Minibinder variants against osmotically inducible protein C

A tyrosine lies among basic and hydrophobic side chains on the strands that form this site on osmotically inducible protein C from Sporolactobacillus. The binder was a 68-residue miniprotein.

Target sequence: MELIQPSEALELVHANGNWLLDRESGFSPVQLVAASAASCSTYVFEKLLDDRGIPYEMKKVLFEYQLDVYYPNPVSQIDVRFYLKTRDRDCEEIKQVFFQIAENCPVIQSLHPRIKTNAFIVFI

Starting binder: NPDPMKHFEVGGLPTDAAERRRITRENAIEVVRVREEDDGMEFTEEEKDRLVREATERVLAKYDAAHQ

Computed backbone of the complex, before any changes:
């Protein structure tokens, strides 16, 4: 993998188009830590649901992060919210799958243990 | 009249009551937005406030009953 800096923004080289690693023109490195956790958690959740043959519609995934106030201001917390449409009869089984996400998510398992990772499932 | 928030439920809520209320309310607001955007429902500001309040209280009451 290659980083280049043809301007003030770093770019992550990709054949389908480079990623701008800058808050103004793309996403900052800290935003990518949070997005990595949120996206990996989503793929794991979907795979676990698909493996059980549970029909669902993932309407939205929102995530937020917080930084520690003390230098060098590391990520202290990542919150992920899953908004699902599903059959009422599946809600309890989906919750069981939901509680298995973190242990099956390689990105969550790679984070420093001080980082608080919270997830919420919202049925609509 | 059907309740547009009938299926609203939140899992993973924290044990701190104030934080639980805040998170539940924020999620209720987002679901109302989904109803407007995806399902084409139209709500006045007063209706949105009522829907959010009632859905929030219902979820928190269910949480309290399940955790006694």

In the starting design, binder residues 9 to 11 formed a strand paired with the backbone of target I121 and F123, while the binder's first helix crossed that tyrosine, target Y83. Every structure and outcome here was computed, and none has been tested experimentally. Each design was made from, and compared with, the best one so far, called the parent sequence. Replacements were always in the binder.

The first design, R35K, changed a helix arginine that rested on target I124, near the similarly charged K85. Predicted binding was essentially unchanged, and the parent sequence stayed. Lysine only grazed I124 and kept the positive charge, so it probably offered little relief beside K85.

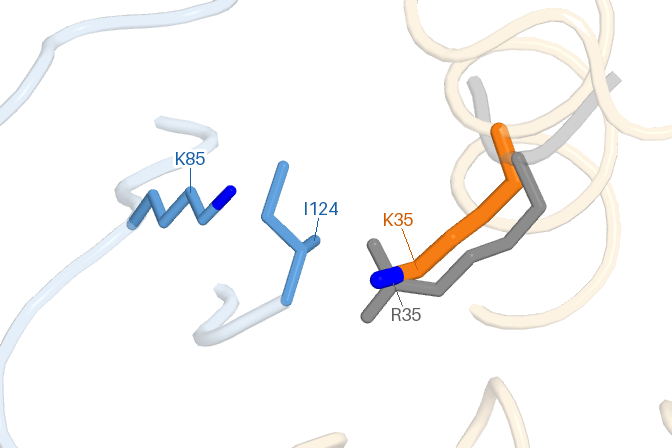
R35K beside target K85 and I124, with the old side chain in gray, the new one in orange and target residues in blue. Each close-up shows one of several predicted models, with close polar atoms joined by dashes; some don't hold up in repeat predictions, and the text doesn't count them.

In E9L/L13F/R33Y, the strand glutamate had formed a salt bridge with target K95 and paired with F123. Loop residue L13 had brushed target F120, and helix residue R33 had no steady partner. Predicted affinity decreased sharply. The binder could not be placed reliably, which left no contacts to tell the three replacements apart.

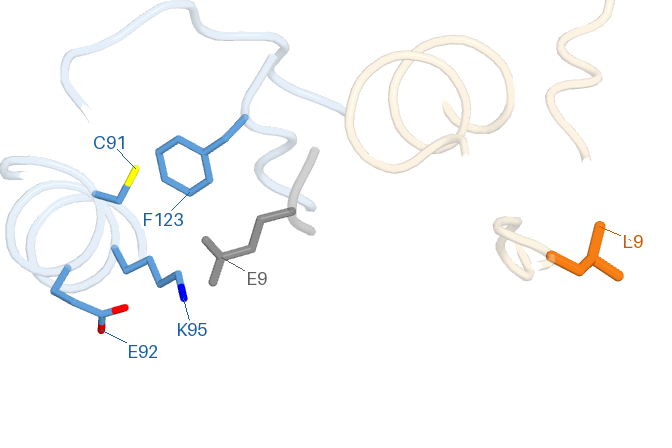
E9L laid onto the parent pose, with target C91, E92, K95 and F123.

N27S shortened a helix asparagine that hydrogen-bonded to target R81 and Y83 and lay against Y83 and V122. The predicted gain was large, and this became the parent sequence. Serine kept only the V122 contact. I infer that space is tight here, and that a small side chain seats the helix well enough to outweigh the lost hydrogen bonds.

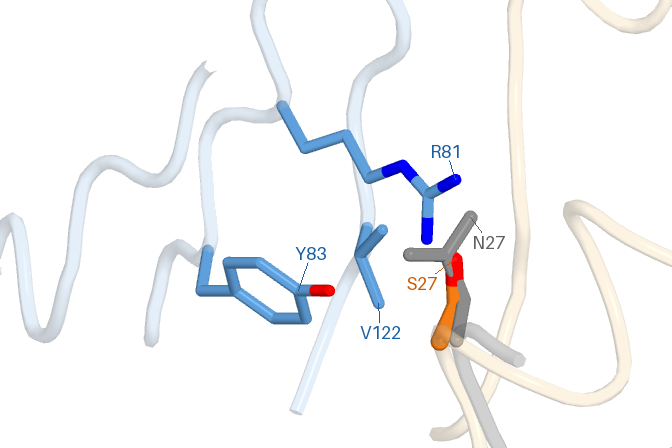
N27S with target R81, Y83 and V122.

H7N/G11V altered a loop histidine that hydrogen-bonded to target D88 and touched I124, along with a strand glycine that met target I121 through its backbone. The design outperformed the parent sequence in silico and was carried forward. N7 lost the D88 bond, while V11 kept the backbone pairing and added packing against target K95, F98, I121 and F123. Valine suits a strand and plausibly covered an open hydrophobic patch, though it was not tested alone.

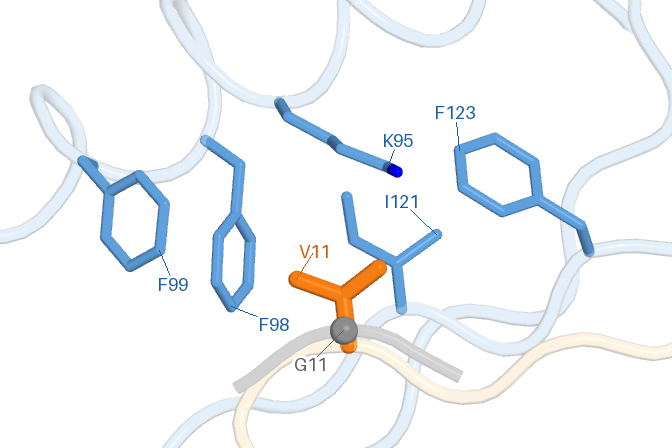
G11V among target K95, F98, F99, I121 and F123.

E9Y/R35S removed the glutamate bridging to target K95 and the arginine lying on target I124. The predicted effect was strongly negative, and no dependable binding mode emerged. An uncharged, bulky residue may suit position 9 poorly, but there were no contacts to check that idea against.

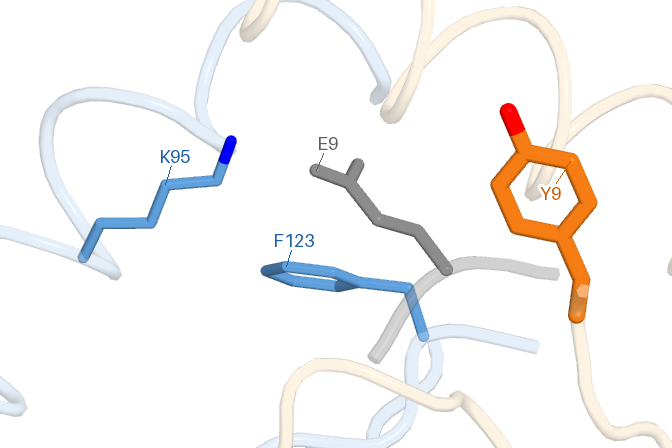
E9Y superimposed on the parent pose, beside target K95 and F123.

Next came F8Y/E26F, at the loop phenylalanine on target V122 and the helix glutamate paired with target R81. Predicted binding was greatly reduced, again without a trustworthy placement. Burying a new hydroxyl or trading a salt bridge for a large ring could each be costly, and the pair did not distinguish them.

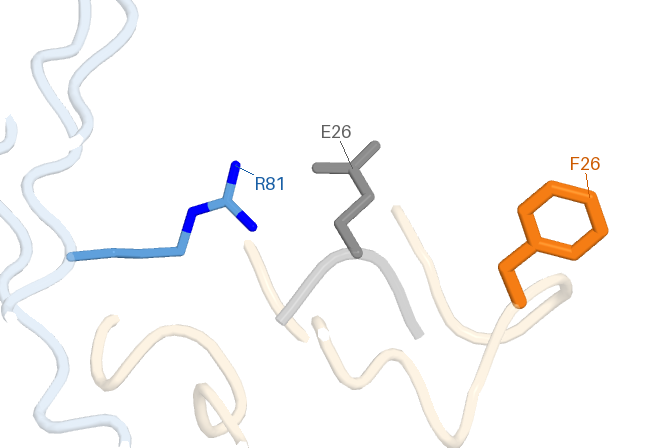
E26F laid onto the parent pose, next to target R81.

N7H/R35L restored the histidine where asparagine had touched target I124, and replaced the arginine lying on I124 near target K85. Predicted affinity increased, and both replacements were kept. H7 regained its hydrogen bond to target D88, L35 made only glancing contact with I124, and binder V34 now reached target K59. The recovered bond and the removal of a positive charge near K85 may both have helped.

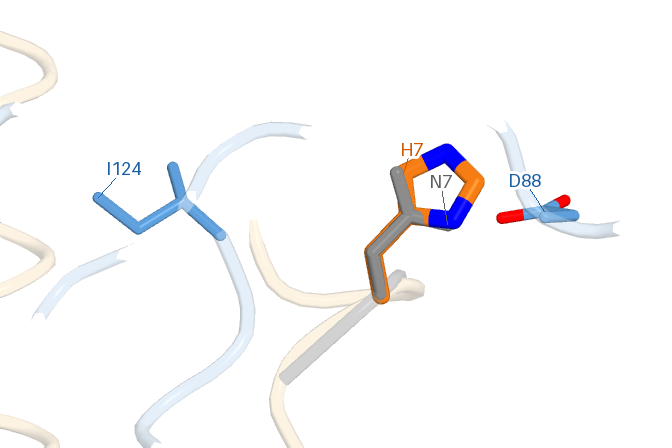
N7H with target D88 and I124.

Before E30L/L35I, the helix glutamate lay across target K60, L62 and Y83 and formed a salt bridge with K60, while L35 skimmed target I124. The result was a large predicted loss. L30 touched the same residues but could not pair with the lysine, and the salt bridge to target K85 passed from binder D39 to D38. The missing carboxylate is a likely cause, although a β-branched residue at 35 might also have disturbed the helix.

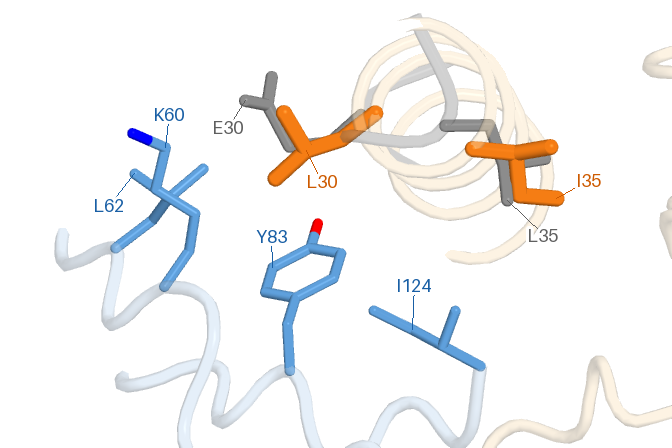
E30L/L35I with target K60, L62, Y83 and I124.

I23V/E26S trimmed two helix residues, an isoleucine on target F120 and the glutamate that bridged to target R81 close to the acidic E64. The predicted effect was neutral, so the parent sequence was retained. V23 still met F120, and R81 found hydrogen bonds with the binder's S26, S27 and V23 backbone. Those bonds, with less repulsion from E64, may have offset the lost salt bridge.

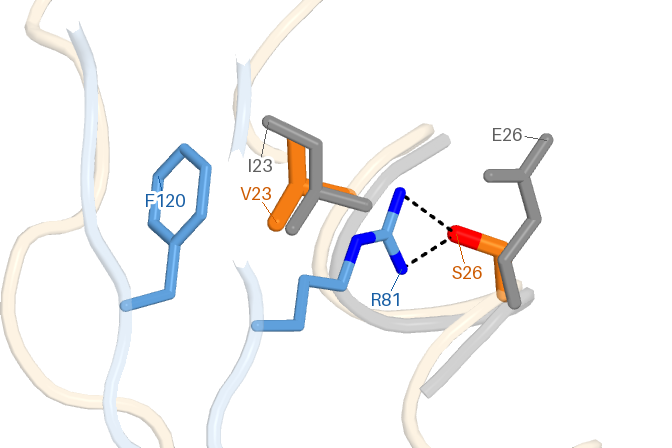
I23V/E26S against target R81 and F120.

F8V/E9G cut back the ring on target V122 and the strand side chain that engaged target K95 and F123. This design underperformed by a wide margin in silico. V8 scarcely reached the target, G9 kept only the backbone pairing, and binder H7 came away from target D88 and I124. Less packing and a more flexible backbone probably loosened the whole segment.

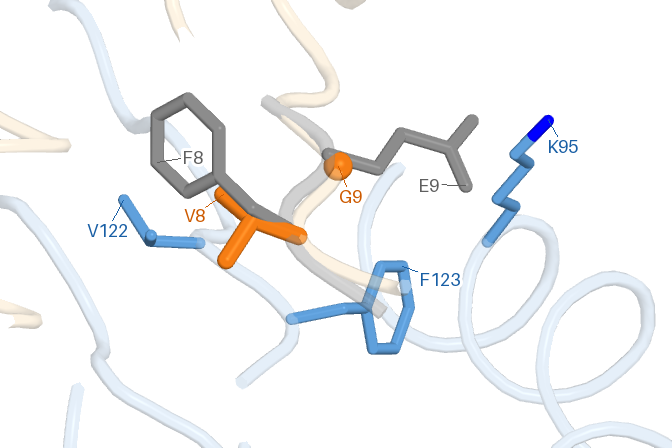
F8V/E9G with target K95, V122 and F123.

K6E/E9D/V34I involved a loop lysine with no stable target contact, the glutamate bridging to target K95, and a helix valine on target K59 and I124. Predicted binding was improved, making this the new parent sequence. I34 extended its packing to target K60 and Y83. D9 held on to target F123 without the salt bridge, E6 had no steady partner, and binder H7 lost its packing on I124. Fuller packing at 34 is the most visible explanation, but the credit cannot be divided.

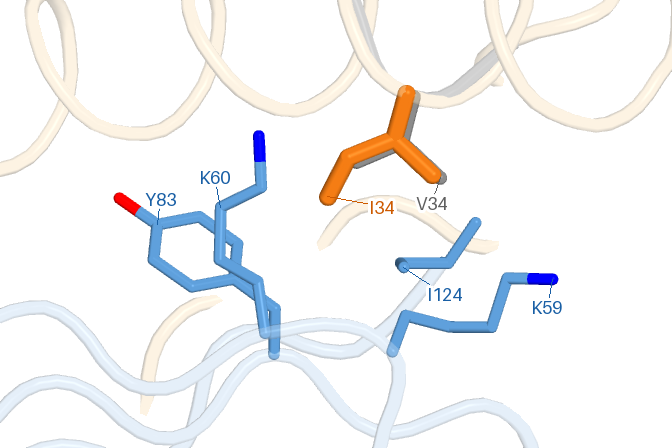
V34I among target K59, K60, Y83 and I124.

F8M/V11K/R22K changed the ring on target V122, the valine against target K95, F98, I121 and F123, and a helix arginine near target R81. A steep decrease in predicted affinity followed. M8 still touched V122 and K22 had no lasting contact, while K11 lost both phenylalanines and put a positive charge beside K95. That looks like a poor match for the patch, though the other replacements may have contributed.

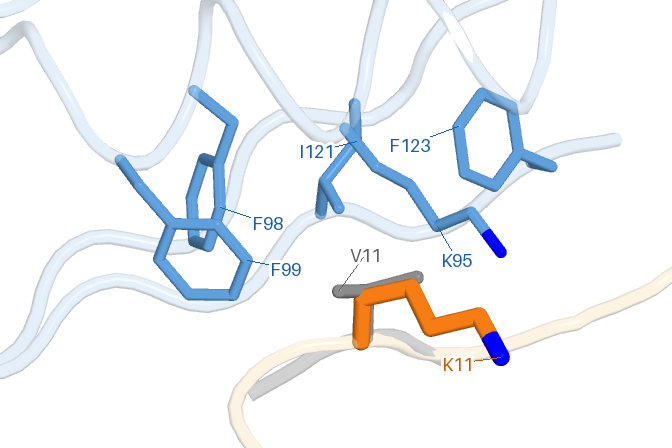
V11K with target K95, F98, F99, I121 and F123.

V11F/E30Q enlarged the same valine and neutralized the glutamate paired with target K60. The predicted effect was negative. F11 reached target F99 but gave up F123, and Q30 preserved its packing without the salt bridge. As with leucine at 30, the result suggests that the charge matters, but neither replacement was made alone.

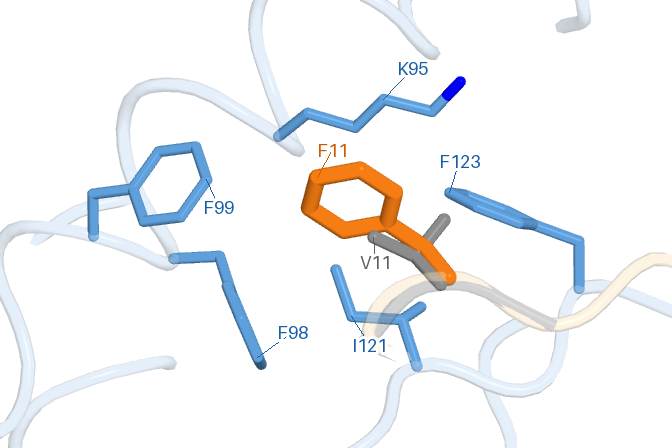
V11F with target K95, F98, F99, I121 and F123.

E26R/V31F reversed the charge that had paired with target R81 and enlarged a helix valine resting on target Y83 and I124. The design underperformed the parent sequence in silico. R26 formed a salt bridge with target E64 and a backbone hydrogen bond with R81, but now shared R81's charge. F31 lost Y83, and binder I34 lost target K59, so the ring may have nudged the helix out of place.

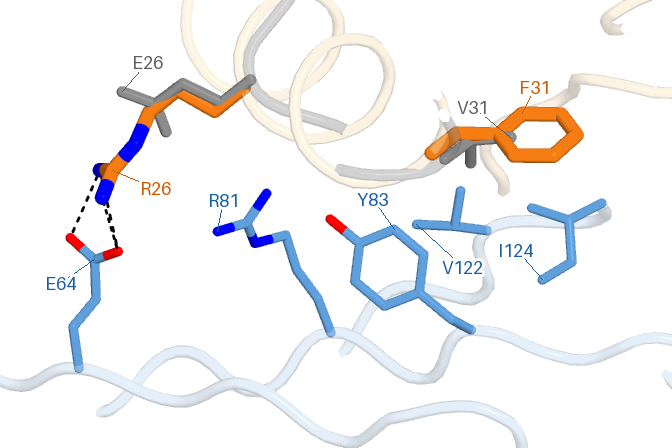
E26R/V31F with target E64, R81, Y83, V122 and I124.

S27N returned asparagine to the position where serine touched target V122. Predicted binding was reduced. The hydrogen bonds to target R81 and Y83 came back, yet binder E26 no longer packed against R81, nor E30 against target K60. This fits the idea that extra bulk at 27 costs the neighboring helix residues their close fit.

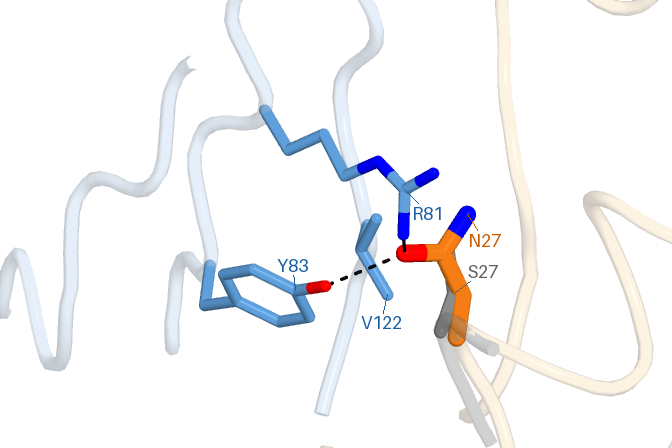
S27N beside target R81, Y83 and V122.

F8A/L13V/L35Y removed the ring on target V122 and changed two leucines that lightly touched target F120 and I124, respectively. The predicted loss was large. Y35 settled against I124 and binder P14 against F120, but A8 merely brushed target F123. Binder H7 lost its bond to target D88, and V11 its packing on target F98 and I121. F8 may brace this stretch, although it was only ever replaced alongside other residues.

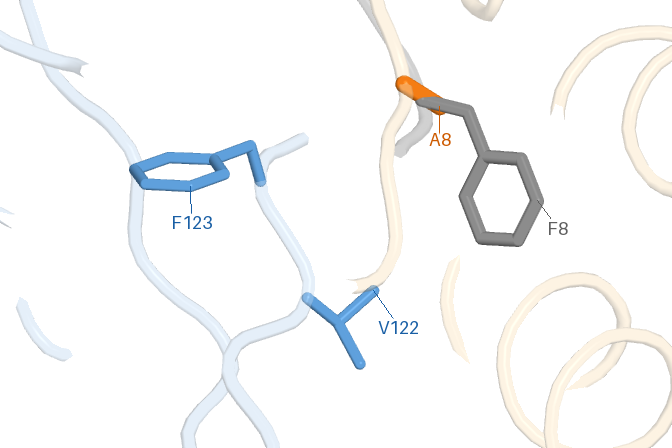
F8A with target V122 and F123.

S27Q put a longer amide in place of the serine on target V122. Predicted affinity decreased greatly. Glutamine kept that contact and hydrogen-bonded to target Y83, while binder E26 lost its packing against target R81. Both amides thus fared worse than serine as single replacements, which points to limited room.

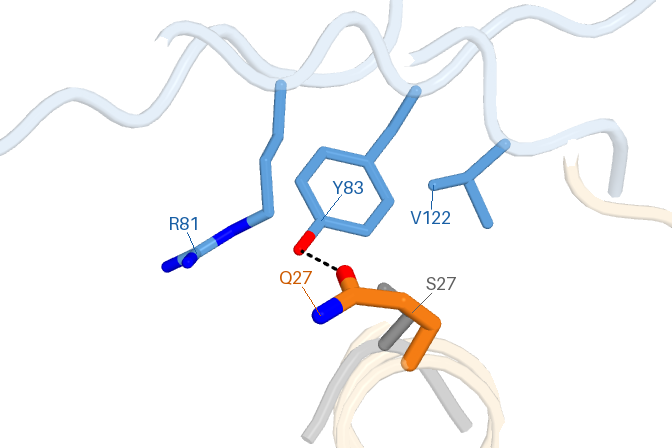
S27Q beside target R81, Y83 and V122.

I23F introduced a ring where the helix isoleucine lay on target F120. The design underperformed in silico. F23 touched target D79, R81 and F120, and both its backbone and binder S27 hydrogen-bonded to R81. These added contacts do not explain the loss.

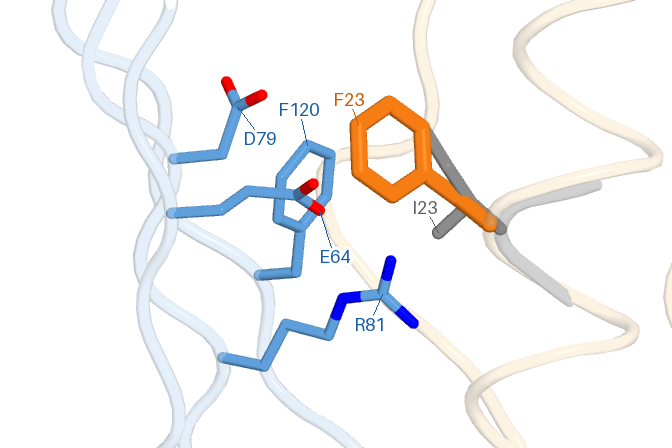
I23F with target E64, D79, R81 and F120.

The best design overall carried K6E/E9D/G11V/N27S/V34I/R35L. It far outperformed the starting binder in silico, and its interface was predicted with confidence.

Its sequence: NPDPMEHFDVVGLPTDAAERRRITRESAIEVVRILEEDDGMEFTEEEKDRLVREATERVLAKYDAAHQ

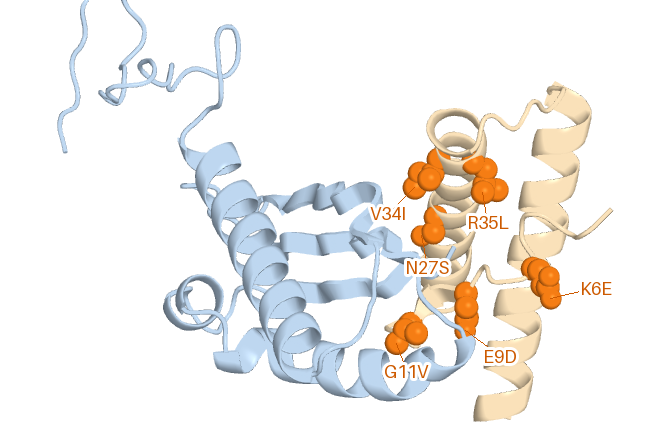
The whole final complex, with the target in pale blue, the binder in pale orange and side chains that differ from the start as orange spheres.

The predictions favor a binder that pairs a short strand with target I121 and F123 and lays a helix closely across Y83. In and beside the binder's strand, they favor histidine at 7 for target D88, phenylalanine at 8 and valine at 10 over target V122, and a compact hydrophobic residue such as valine at 11. Either acidic residue served at 9, so the salt bridge to target K95 appeared dispensable.

On the helix, the clearest preference is for a small serine at 27. Around it, the predictions favor aliphatic side chains at 23, 31 and 34, glutamate at 30 against target K60, and leucine at 35, with glutamate or serine tolerated at 26. Binder E37, D38 and D39 paired with target K60, K59 and K85, respectively, but were never varied. Single replacements argue against amides at 27 and phenylalanine at 23. Less directly, the combined designs argue against replacing F8, losing the acid at 9 or 30, and placing a positive charge or a large ring at 11 or 26, or a ring at 31.